# Sequence variation in a minibinder against a Lachnospiraceae amidase

## Starting design and its placement

The target was N-acetylmuramoyl-L-alanine amidase from Lachnospiraceae, possibly one domain of the full protein. Enzymes of this family cut the bond between the sugar strands and the peptides of bacterial cell walls.

Target sequence: MRIDRSYLGNQNTYAENNPKCIVVHNTDNFAAGADARAHARAQHDGNFQNISAHYYVDDGDTAYQAAPHSRGCWHVGINYGGKNLFQQYGNKNSIGVEMCAGRV

Starting binder sequence, 87 residues: MKIFLKTKRTRKGDDGEDDDEDEEKMAEVDPDDNMSPEERREYLEEEIKELLSKAFPADEEDEERKRKRRKRLIEFLVLLIEELINN

The predicted pose of the binder on its target:
Amino acid sequence: MRIDRSYLGNQNTYAENNPKCIVVHNTDNFAAGADARAHARAQHDGNFQNISAHYYVDDGDTAYQAAPHSRGCWHVGINYGGKNLFQQYGNKNSIGVEMCAGRV
Amino acid sequence: MKIFLKTKRTRKGDDGEDDDEDEEKMAEVDPDDNMSPEERREYLEEEIKELLSKAFPADEEDEERKRKRRKRLIEFLVLLIEELINN
Repeated sequence: MRIDRSYLGNQNTYAENNPKCIVVHNTDNFAAGADARAHARAQHDGNFQNISAHYYVDDGDTAYQAAPHSRGCWHVGINYGGKNLFQQYGNKNSIGVEMCAGRV
Repeated sequence: MKIFLKTKRTRKGDDGEDDDEDEEKMAEVDPDDNMSPEERREYLEEEIKELLSKAFPADEEDEERKRKRRKRLIEFLVLLIEELINN
């Protein structure tokens, strides 16, 4: 298992983050067709409107990092109409990991 | 380090339903400073496996790709946690 940082960028991120937890988003998104690399590239290229994560993972041997840990991502918190995790954790104090469908 | 596992956000909460359908499981992983690198990796692997089995129970005839994704996720989370602990 390796981490690819080729698509690291600042798209859809806050200028600050103080990571206190890791949040893994398990999607049943196998019909979507986009793999982890495609997600990381889309984020890097500014193609996501309202979401971002630090890492995208699928069934391959590579995780793709799309945002630095020092920048908060749009994956949990208030900006998406959701509640904070356990009232303590949100976009600016977490690392977001998105489970993708993989190559379809 | 605390790990939260949650399902994909759906818009079901718009009906006034509780967000409890996005069930969240949490574990805290805290390896002993006296562990060797190999012991720490095994500790983290076992803690993450246990968390995933509670949050996403290993199913019967899951597609091979889903099982492989779960295995890769465990491998990745070990790497990520080790990096965060060392920084």

Structures and outcomes alike were computed, not measured: whether a substitution raised, lowered or preserved binding was a model's judgement.

In the starting model, the binder's first strand ran alongside the target strand containing I22 and V24, and backbone hydrogen bonds from binder K2, F4, K6 and K8 joined the two. Binder helix 2 crossed the neighbouring surface. Its F76 sat among target M1, I3, Y55, V57, A63 and V97, while its arginines R65, R69 and R72 reached the target's acidic loop (D58, D59, D61) and nearby backbone. Binder E24 and M26, on strand 2, touched target L85 and F86.

Each candidate below was built on the current lead, the best design so far, and compared with it.

## Substitutions F4V, K6R and D20G

Benchmarked against the starting design, the F4V, K6R, D20G candidate was predicted to rank higher for binding. On strand 1, F4 had covered target C21, V23, L85, F86 and Y89; V4 kept V23, L85 and F86, along with the backbone bonds to I22 and V24. R6 preserved its backbone pairing with V24 and N26, and its side chain added a hydrogen bond to the backbone of V76. Position 20, in a loop, lay away from the target in both models. Arginine's extra hydrogen-bonding capacity may have helped, but the three changes were not separated. All three were carried forward.

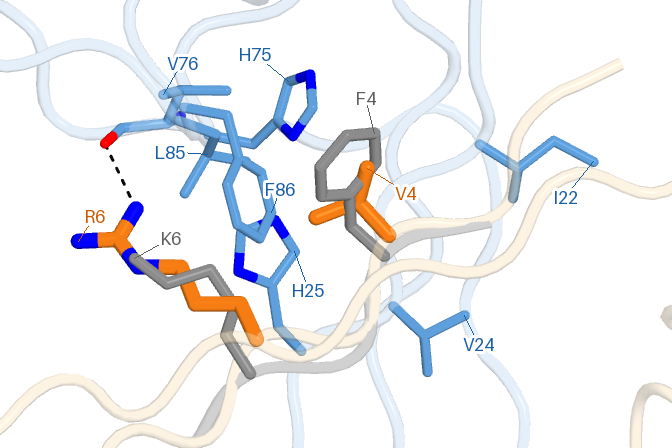
Close-up of F4V and K6R, with the old side chains gray, the new ones orange and target residues I22, V24, H25, H75, V76, L85 and F86 blue. These views use one predicted model apiece and draw its polar contacts as dashes; some don't hold up in repeat predictions, and the text doesn't count them.

## Substitutions L5I and L79I

When L5I and L79I were modeled, predicted binding to the target was about unchanged. L5, on strand 1, rested against target V24, and I5 did the same. On helix 2, L79 had touched target I3, whereas I79 touched M1. The side chain of R69 lost a hydrogen bond to the backbone of T27, without a visible penalty. Leucine and isoleucine are similar in size and greasiness, which probably explains the tolerance. The current lead stayed as it was.

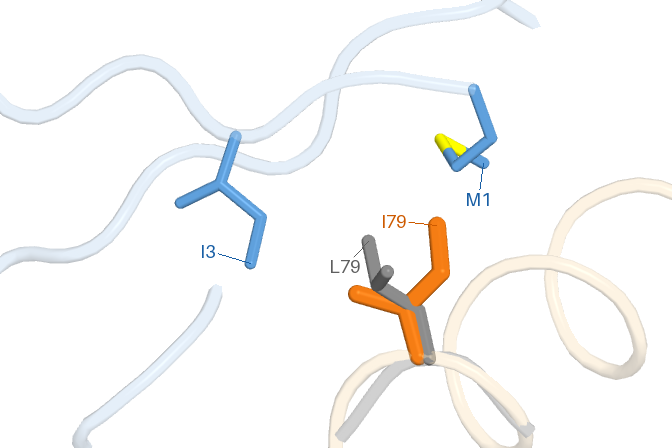
Close-up of L79I, with target residues M1 and I3.

## Substitutions L5I and T10P

Regarding the target, the L5I, T10P candidate was predicted to be about as good a binder as the current lead. I5 again held the contact with target V24. T10 sat in the loop after strand 1 and had no lasting contact with the target, and P10 had none either. With the one relevant contact preserved, a similar prediction was unsurprising. Neither substitution was adopted.

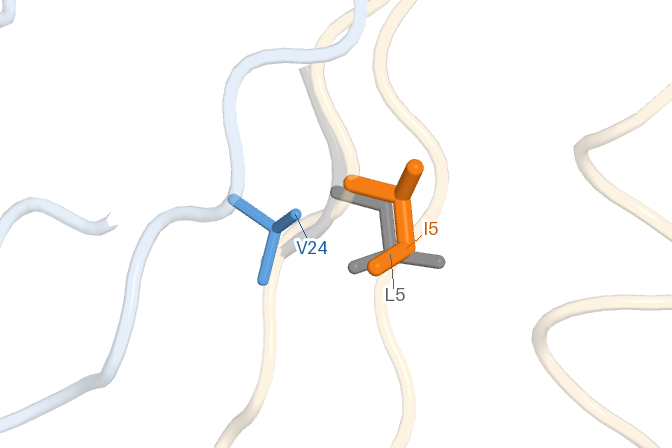
Close-up of L5I, with target residue V24.

## Substitutions V4S and R72K

In a word, the prediction for V4S with R72K was "worse". S4 lost the contacts with target V23, L85 and F86 and kept only one of two backbone bonds, that to I22, though it now touched C21 and Y89. On helix 2, R72 had hydrogen-bonded through its side chain to the backbone of D59 and G60; K72 lost those bonds but formed a salt bridge with D61. The binder also moved, and K2 lost its backbone bond to I22. Small, polar serine is a plausible poor fit beside V23, L85 and F86, but the lysine may have contributed. The current lead was retained.

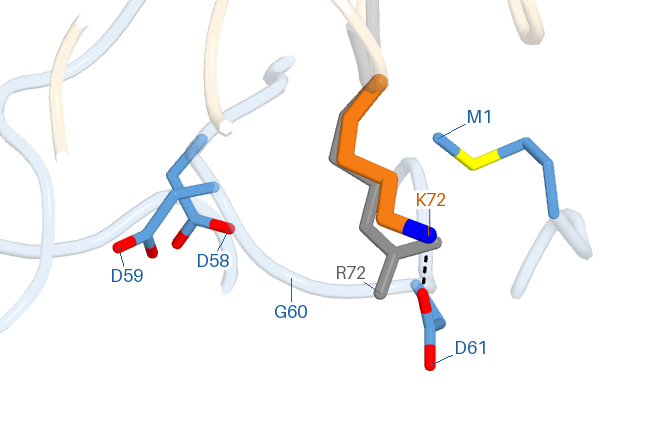
Close-up of R72K, with target residues M1, D58, D59, G60 and D61.

## Substitutions T7I, E17N and R65Y

Benchmarked against the current lead, the T7I, E17N, R65Y candidate was predicted to rank about equally for binding. I7, on strand 1, gained a contact with target V24 that T7 had lacked. Position 17, in a loop, remained clear of the target. On helix 2, R65 had lain against F30; Y65 instead met D59 and A101, and its side chain hydrogen-bonded to the backbone of C100 and G102. The backbone bond from K2 to I22 disappeared while R6 gained one to the same residue. These gains and losses may have offset one another. None of the three changes was kept.

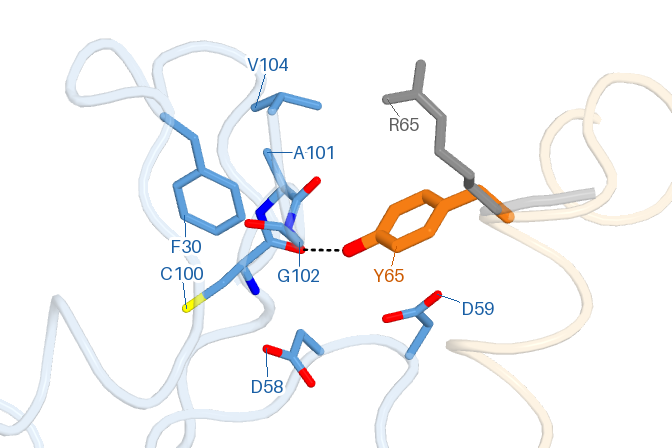
Close-up of R65Y, with target residues F30, D58, D59, C100, A101, G102 and V104.

## Substitutions I3F and M26W

When I3F and M26W were modeled, the complex with the target was predicted to be destabilized. I3, on strand 1, had only grazed target I22, and F3 made a fuller contact. On strand 2, M26 had touched both F86 and Y89, but W26 kept only F86. Elsewhere, R6 lost its backbone bond to N26 and its side-chain bond to the backbone of V76. The bulk of the two aromatic rings may have disturbed the strand, although the model does not show which was responsible. The current lead was unchanged.

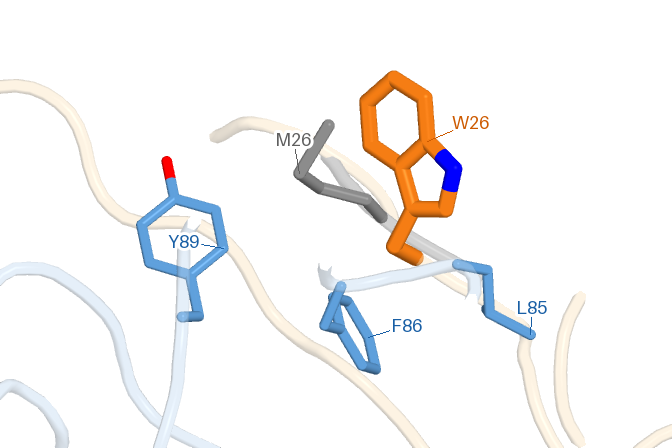
Close-up of M26W, with target residues L85, F86 and Y89.

## Substitutions K2R, I3L and I81R

Regarding the target, the K2R, I3L, I81R candidate was predicted to be a far worse binder than the current lead. On strand 1, R2 kept the backbone bond to I22 and added a side-chain hydrogen bond to Y89, while L3 met I22 more fully than I3 had. On helix 2, I81 had rested against I22, and R81 had little contact with it. Putting a charge where a greasy residue had met isoleucine is the likeliest liability, though the trio was tested only together. Nothing was carried forward.

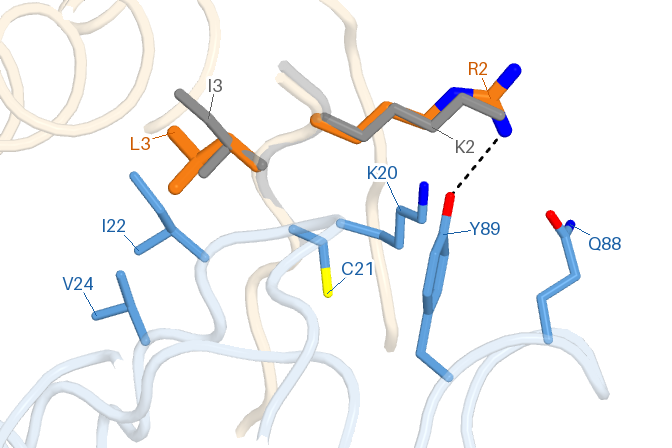
Close-up of K2R and I3L, with target residues K20, C21, I22, V24, Q88 and Y89.

## Substitutions V4F, R69I and F76M

V4F, R69I and F76M together came out, in a word, "worse" for predicted binding. F4 kept both backbone bonds and contacted C21, V23, F86, Q87 and Y89. On helix 2, R69 had made a salt bridge with D28 and hydrogen bonds to N26 and to the backbone of T27 and C100; I69 kept only contacts with D59 and M99. M76 still met Y55, V57 and A63 but lost M1, I3 and V97. Removing a positive charge beside target acids probably cost binding, with the change at position 76 a possible second cause. The current lead stood.

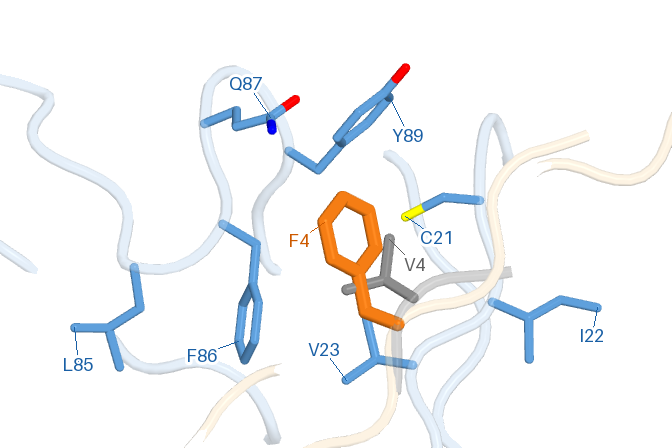
Close-up of V4F, with target residues C21, I22, V23, L85, F86, Q87 and Y89.

## Substitutions V4E, L77I and E83F

Benchmarked against the current lead, the V4E, L77I, E83F candidate was predicted to rank lower for binding. E4 gave up V23, L85, F86 and the backbone bond to V24, in exchange for a side-chain hydrogen bond to Y89. On helix 2, I77 held the V24 contact of L77, and F83 settled against H69, where E83 had only brushed R5 of the target. The binder shifted as a whole. A charged side chain suits the greasy V23, L85 and F86 poorly, which makes V4E the leading suspect, not a proven one. All three changes were dropped.

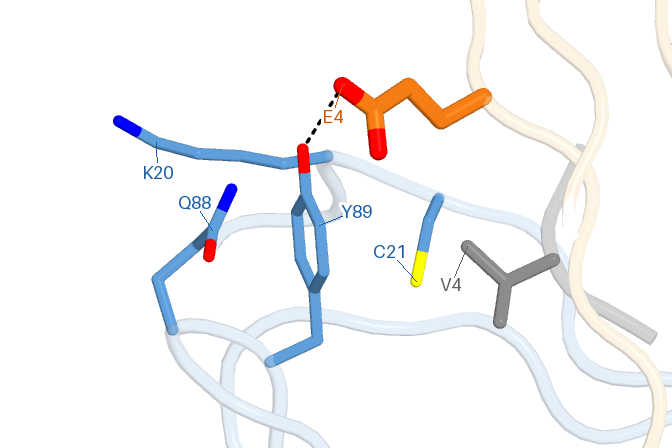
Close-up of V4E, the old binder laid onto the new pose, with target residues K20, C21, Q88 and Y89.

## Substitutions M1F, F56L and L73D

When M1F, F56L and L73D were modeled, the complex with the target was predicted to be strongly destabilized. F1, at the start of strand 1, kept C21 and I22 and added K20. In a loop, F56 had lain against N26 and M99, but L56 hardly reached N26. On helix 2, L73 had met V24 and M99, and D73 kept only M99. An acid is a poor partner for valine and methionine, so L73D may have weighed heavily, alongside the thinner contact at position 56. The current lead was kept.

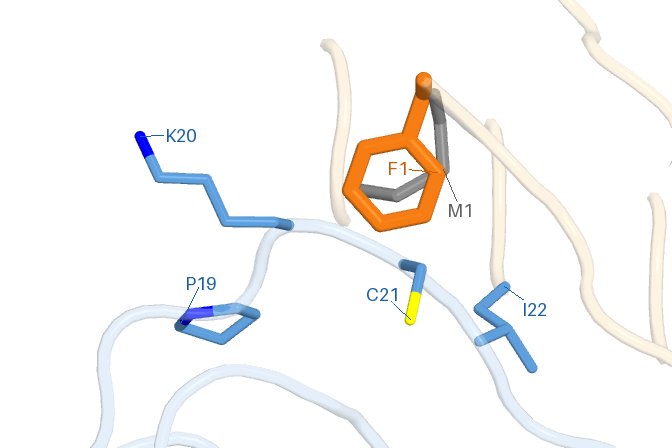
Close-up of M1F, with target residues P19, K20, C21 and I22.

## Substitutions L5A, R6M and F76Y

Regarding the target, the L5A, R6M, F76Y candidate was predicted to be a worse binder than the current lead. A5 traded its side-chain contact with V24 for backbone bonds to I22 and V24. M6 lost the backbone bonds to V24 and N26 and the side-chain bond to the backbone of V76. Y76 left I3, Y55, V57, A63 and V97 and lay by M1, D59, G60 and D61. The binder's position changed too. Tyrosine's polar hydroxyl may have fitted the greasy pocket badly, but three altered contacts leave the cause open. None of these changes was adopted.

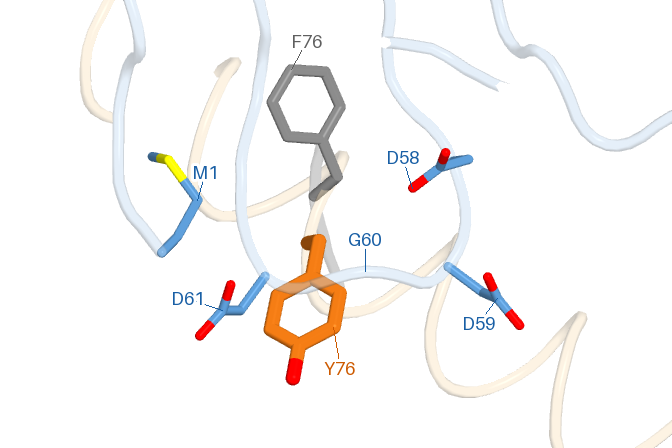
Close-up of F76Y, the old binder laid onto the new pose, with target residues M1, D58, D59, G60 and D61.

## Substitutions K68R and F76L

In a word, the prediction for K68R with F76L was "better". Both lay on helix 2. K68 had rested against target D59; R68 did so too and added a salt bridge with it. L76 kept the M1, I3, Y55, A63 and V97 contacts of F76, losing only V57. Some peripheral contacts went, including the touch of R65 on F30. The added pairing of opposite charges is a reasonable explanation, but the effect of the leucine was not isolated. Both substitutions joined the current lead.

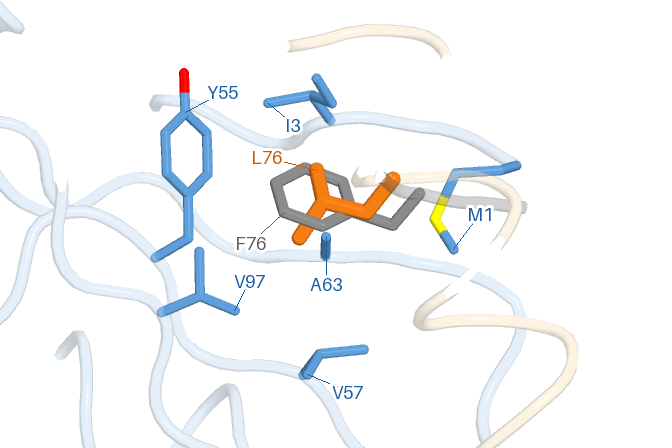
Close-up of F76L, with target residues M1, I3, Y55, V57, A63 and V97.

## Substitutions L5R and R68S

Benchmarked against the new lead, the L5R, R68S candidate was predicted to rank far lower for binding. R5 only skimmed V24, which L5 had covered. S68 lost the salt bridge with D59, keeping a side-chain hydrogen bond to that residue's backbone. R6 also lost its backbone bond to N26, and R69 its side-chain bond to the backbone of C100. A charge facing valine and the loss of one facing an acid both plausibly hurt; their shares are unknown. The current lead remained.

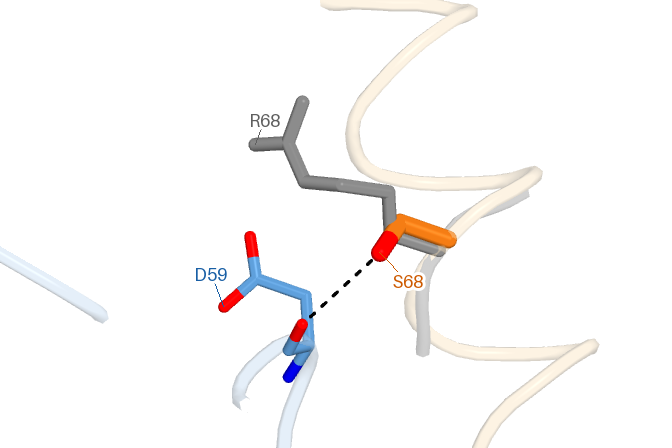
Close-up of R68S, with target residue D59.

## Substitutions R72H and E83A

When R72H and E83A were modeled, predicted binding to the target was about unaffected. H72 reproduced the contacts of R72 with M1, G60 and D61, including a side-chain hydrogen bond to the backbone of G60. E83, further along helix 2, had just grazed H69, and A83 reached nothing. Histidine can also hydrogen-bond, which may be why the swap was tolerated. Neither change was carried forward.

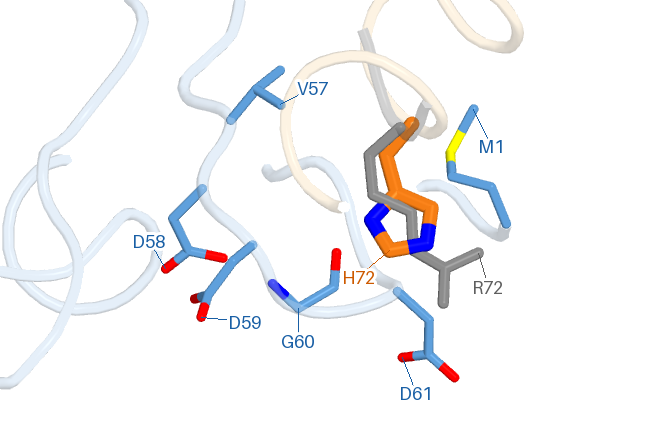
Close-up of R72H, with target residues M1, V57, D58, D59, G60 and D61.

## Substitutions K8F, E17N and L79I

Regarding the target, the K8F, E17N, L79I candidate was predicted to be a far worse binder than the current lead. K8, just past strand 1, had made a backbone bond to N26; F8 lost it and lay against H25 and V76. N17 hardly met I78, and I79 touched M1. The binder moved as well. E17N and L79I had each appeared earlier in candidates that held level, so suspicion falls on K8F, perhaps because a bulky ring upset the strand's end. The current lead was unchanged.

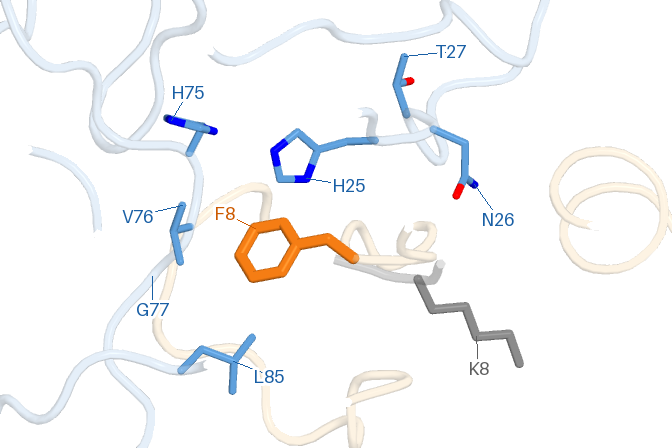
Close-up of K8F, with target residues H25, N26, T27, H75, V76, G77 and L85.

## Substitutions K2D, E24A and R69F

K2D, E24A and R69F together were, in a word, "worse" in predicted binding, and by a large margin. D2 kept the backbone bond to I22 and gained a side-chain hydrogen bond to Y89, but lost C21. A24, on strand 2, kept F86 and lost L85. F69 still lay against D58, D59 and M99 and added C100 and A101, yet lost the side-chain bond to the backbone of C100. Replacing arginine with an uncharged ring beside two acids was probably costly, though the other changes may have added to it. No change was kept.

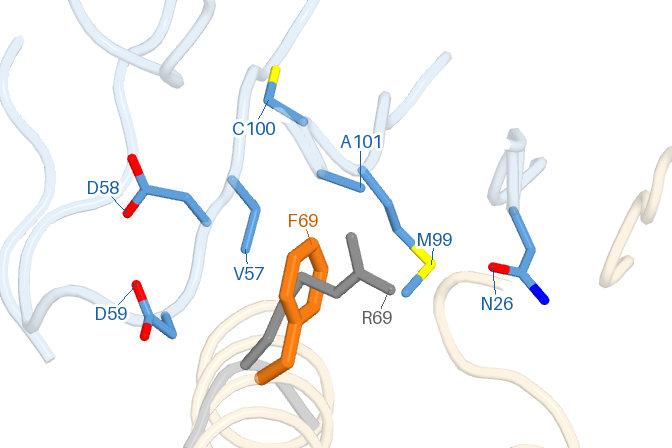
Close-up of R69F, with target residues N26, V57, D58, D59, M99, C100 and A101.

## Substitutions T10P and R65Y

Benchmarked against the current lead, the T10P, R65Y candidate was predicted to rank far lower for binding. P10 only grazed F30. R65 had lightly brushed several target residues, including D59 and A101, and Y65 reached none. The binder shifted, R6 lost its backbone bond to N26, and E24 lost F86. Each substitution had earlier appeared in a candidate that held level, on the previous lead and with other partners. The contacts do not explain why this pairing fared so badly. Neither change was adopted.

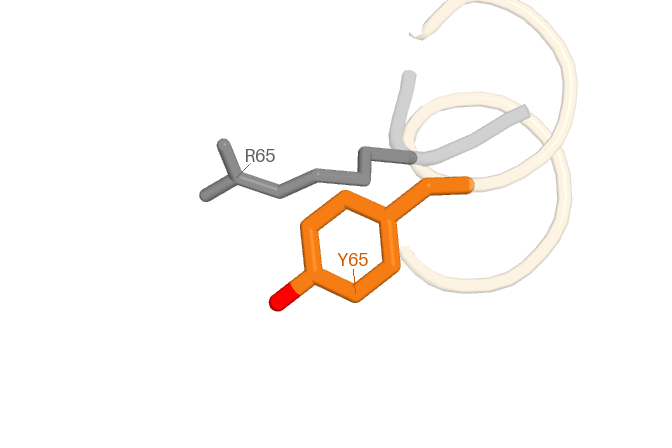
Close-up of R65Y, the old binder laid onto the new pose; no target residue is close enough to be drawn.

## Final design

The best design overall was the starting sequence with F4V, K6R, D20G, K68R and F76L. It was predicted to bind far better than the start, with a confidently modeled interface.

Final binder sequence: MKIVLRTKRTRKGDDGEDDGEDEEKMAEVDPDDNMSPEERREYLEEEIKELLSKAFPADEEDEERKRRRRKRLIELLVLLIEELINN

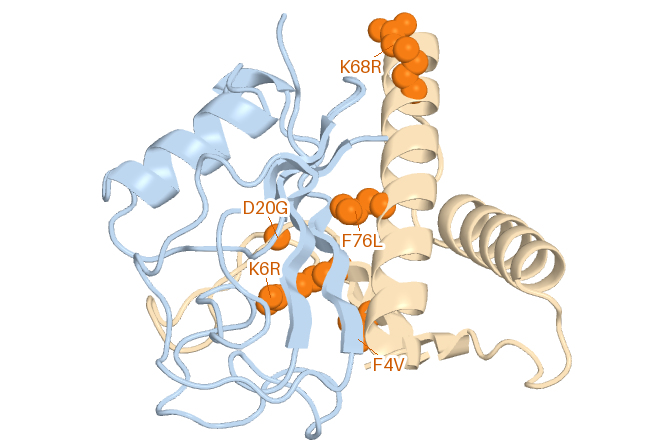
The whole final complex, with the target pale blue, the binder pale orange and the side chains that differ from the start shown as orange spheres.

## What this target wants from a binder

The predictions favored a strand paired with target I22, V24 and N26 through the backbones of positions 2, 4, 6 and 8. Position 4 called for a greasy side chain facing V23, L85 and F86: valine was in both improved leads, while serine and glutamate appeared only in weaker candidates. Position 5 accepted leucine or isoleucine against V24, and arginine there accompanied a large loss. Arginine at position 6 could also reach the backbone near V76. Phenylalanine at position 8 is best avoided.

On helix 2, the acidic loop favored positive or hydrogen-bonding side chains: arginine at 68 for D59, arginine at 69 near D58 and D59, and arginine or histidine at 72 for the backbone of G60. Isoleucine and phenylalanine at 69 both came with losses. Position 76 needed a greasy residue that fills the pocket of M1, I3, Y55, A63 and V97; leucine was favored over phenylalanine only in company with K68R, and methionine and tyrosine fell in weaker combinations. Positions 73 and 81 should probably stay greasy, since an acid at 73 and an arginine at 81 each accompanied large losses. Most substitutions were tested in groups, so these preferences are leads for single-change tests, not settled rules.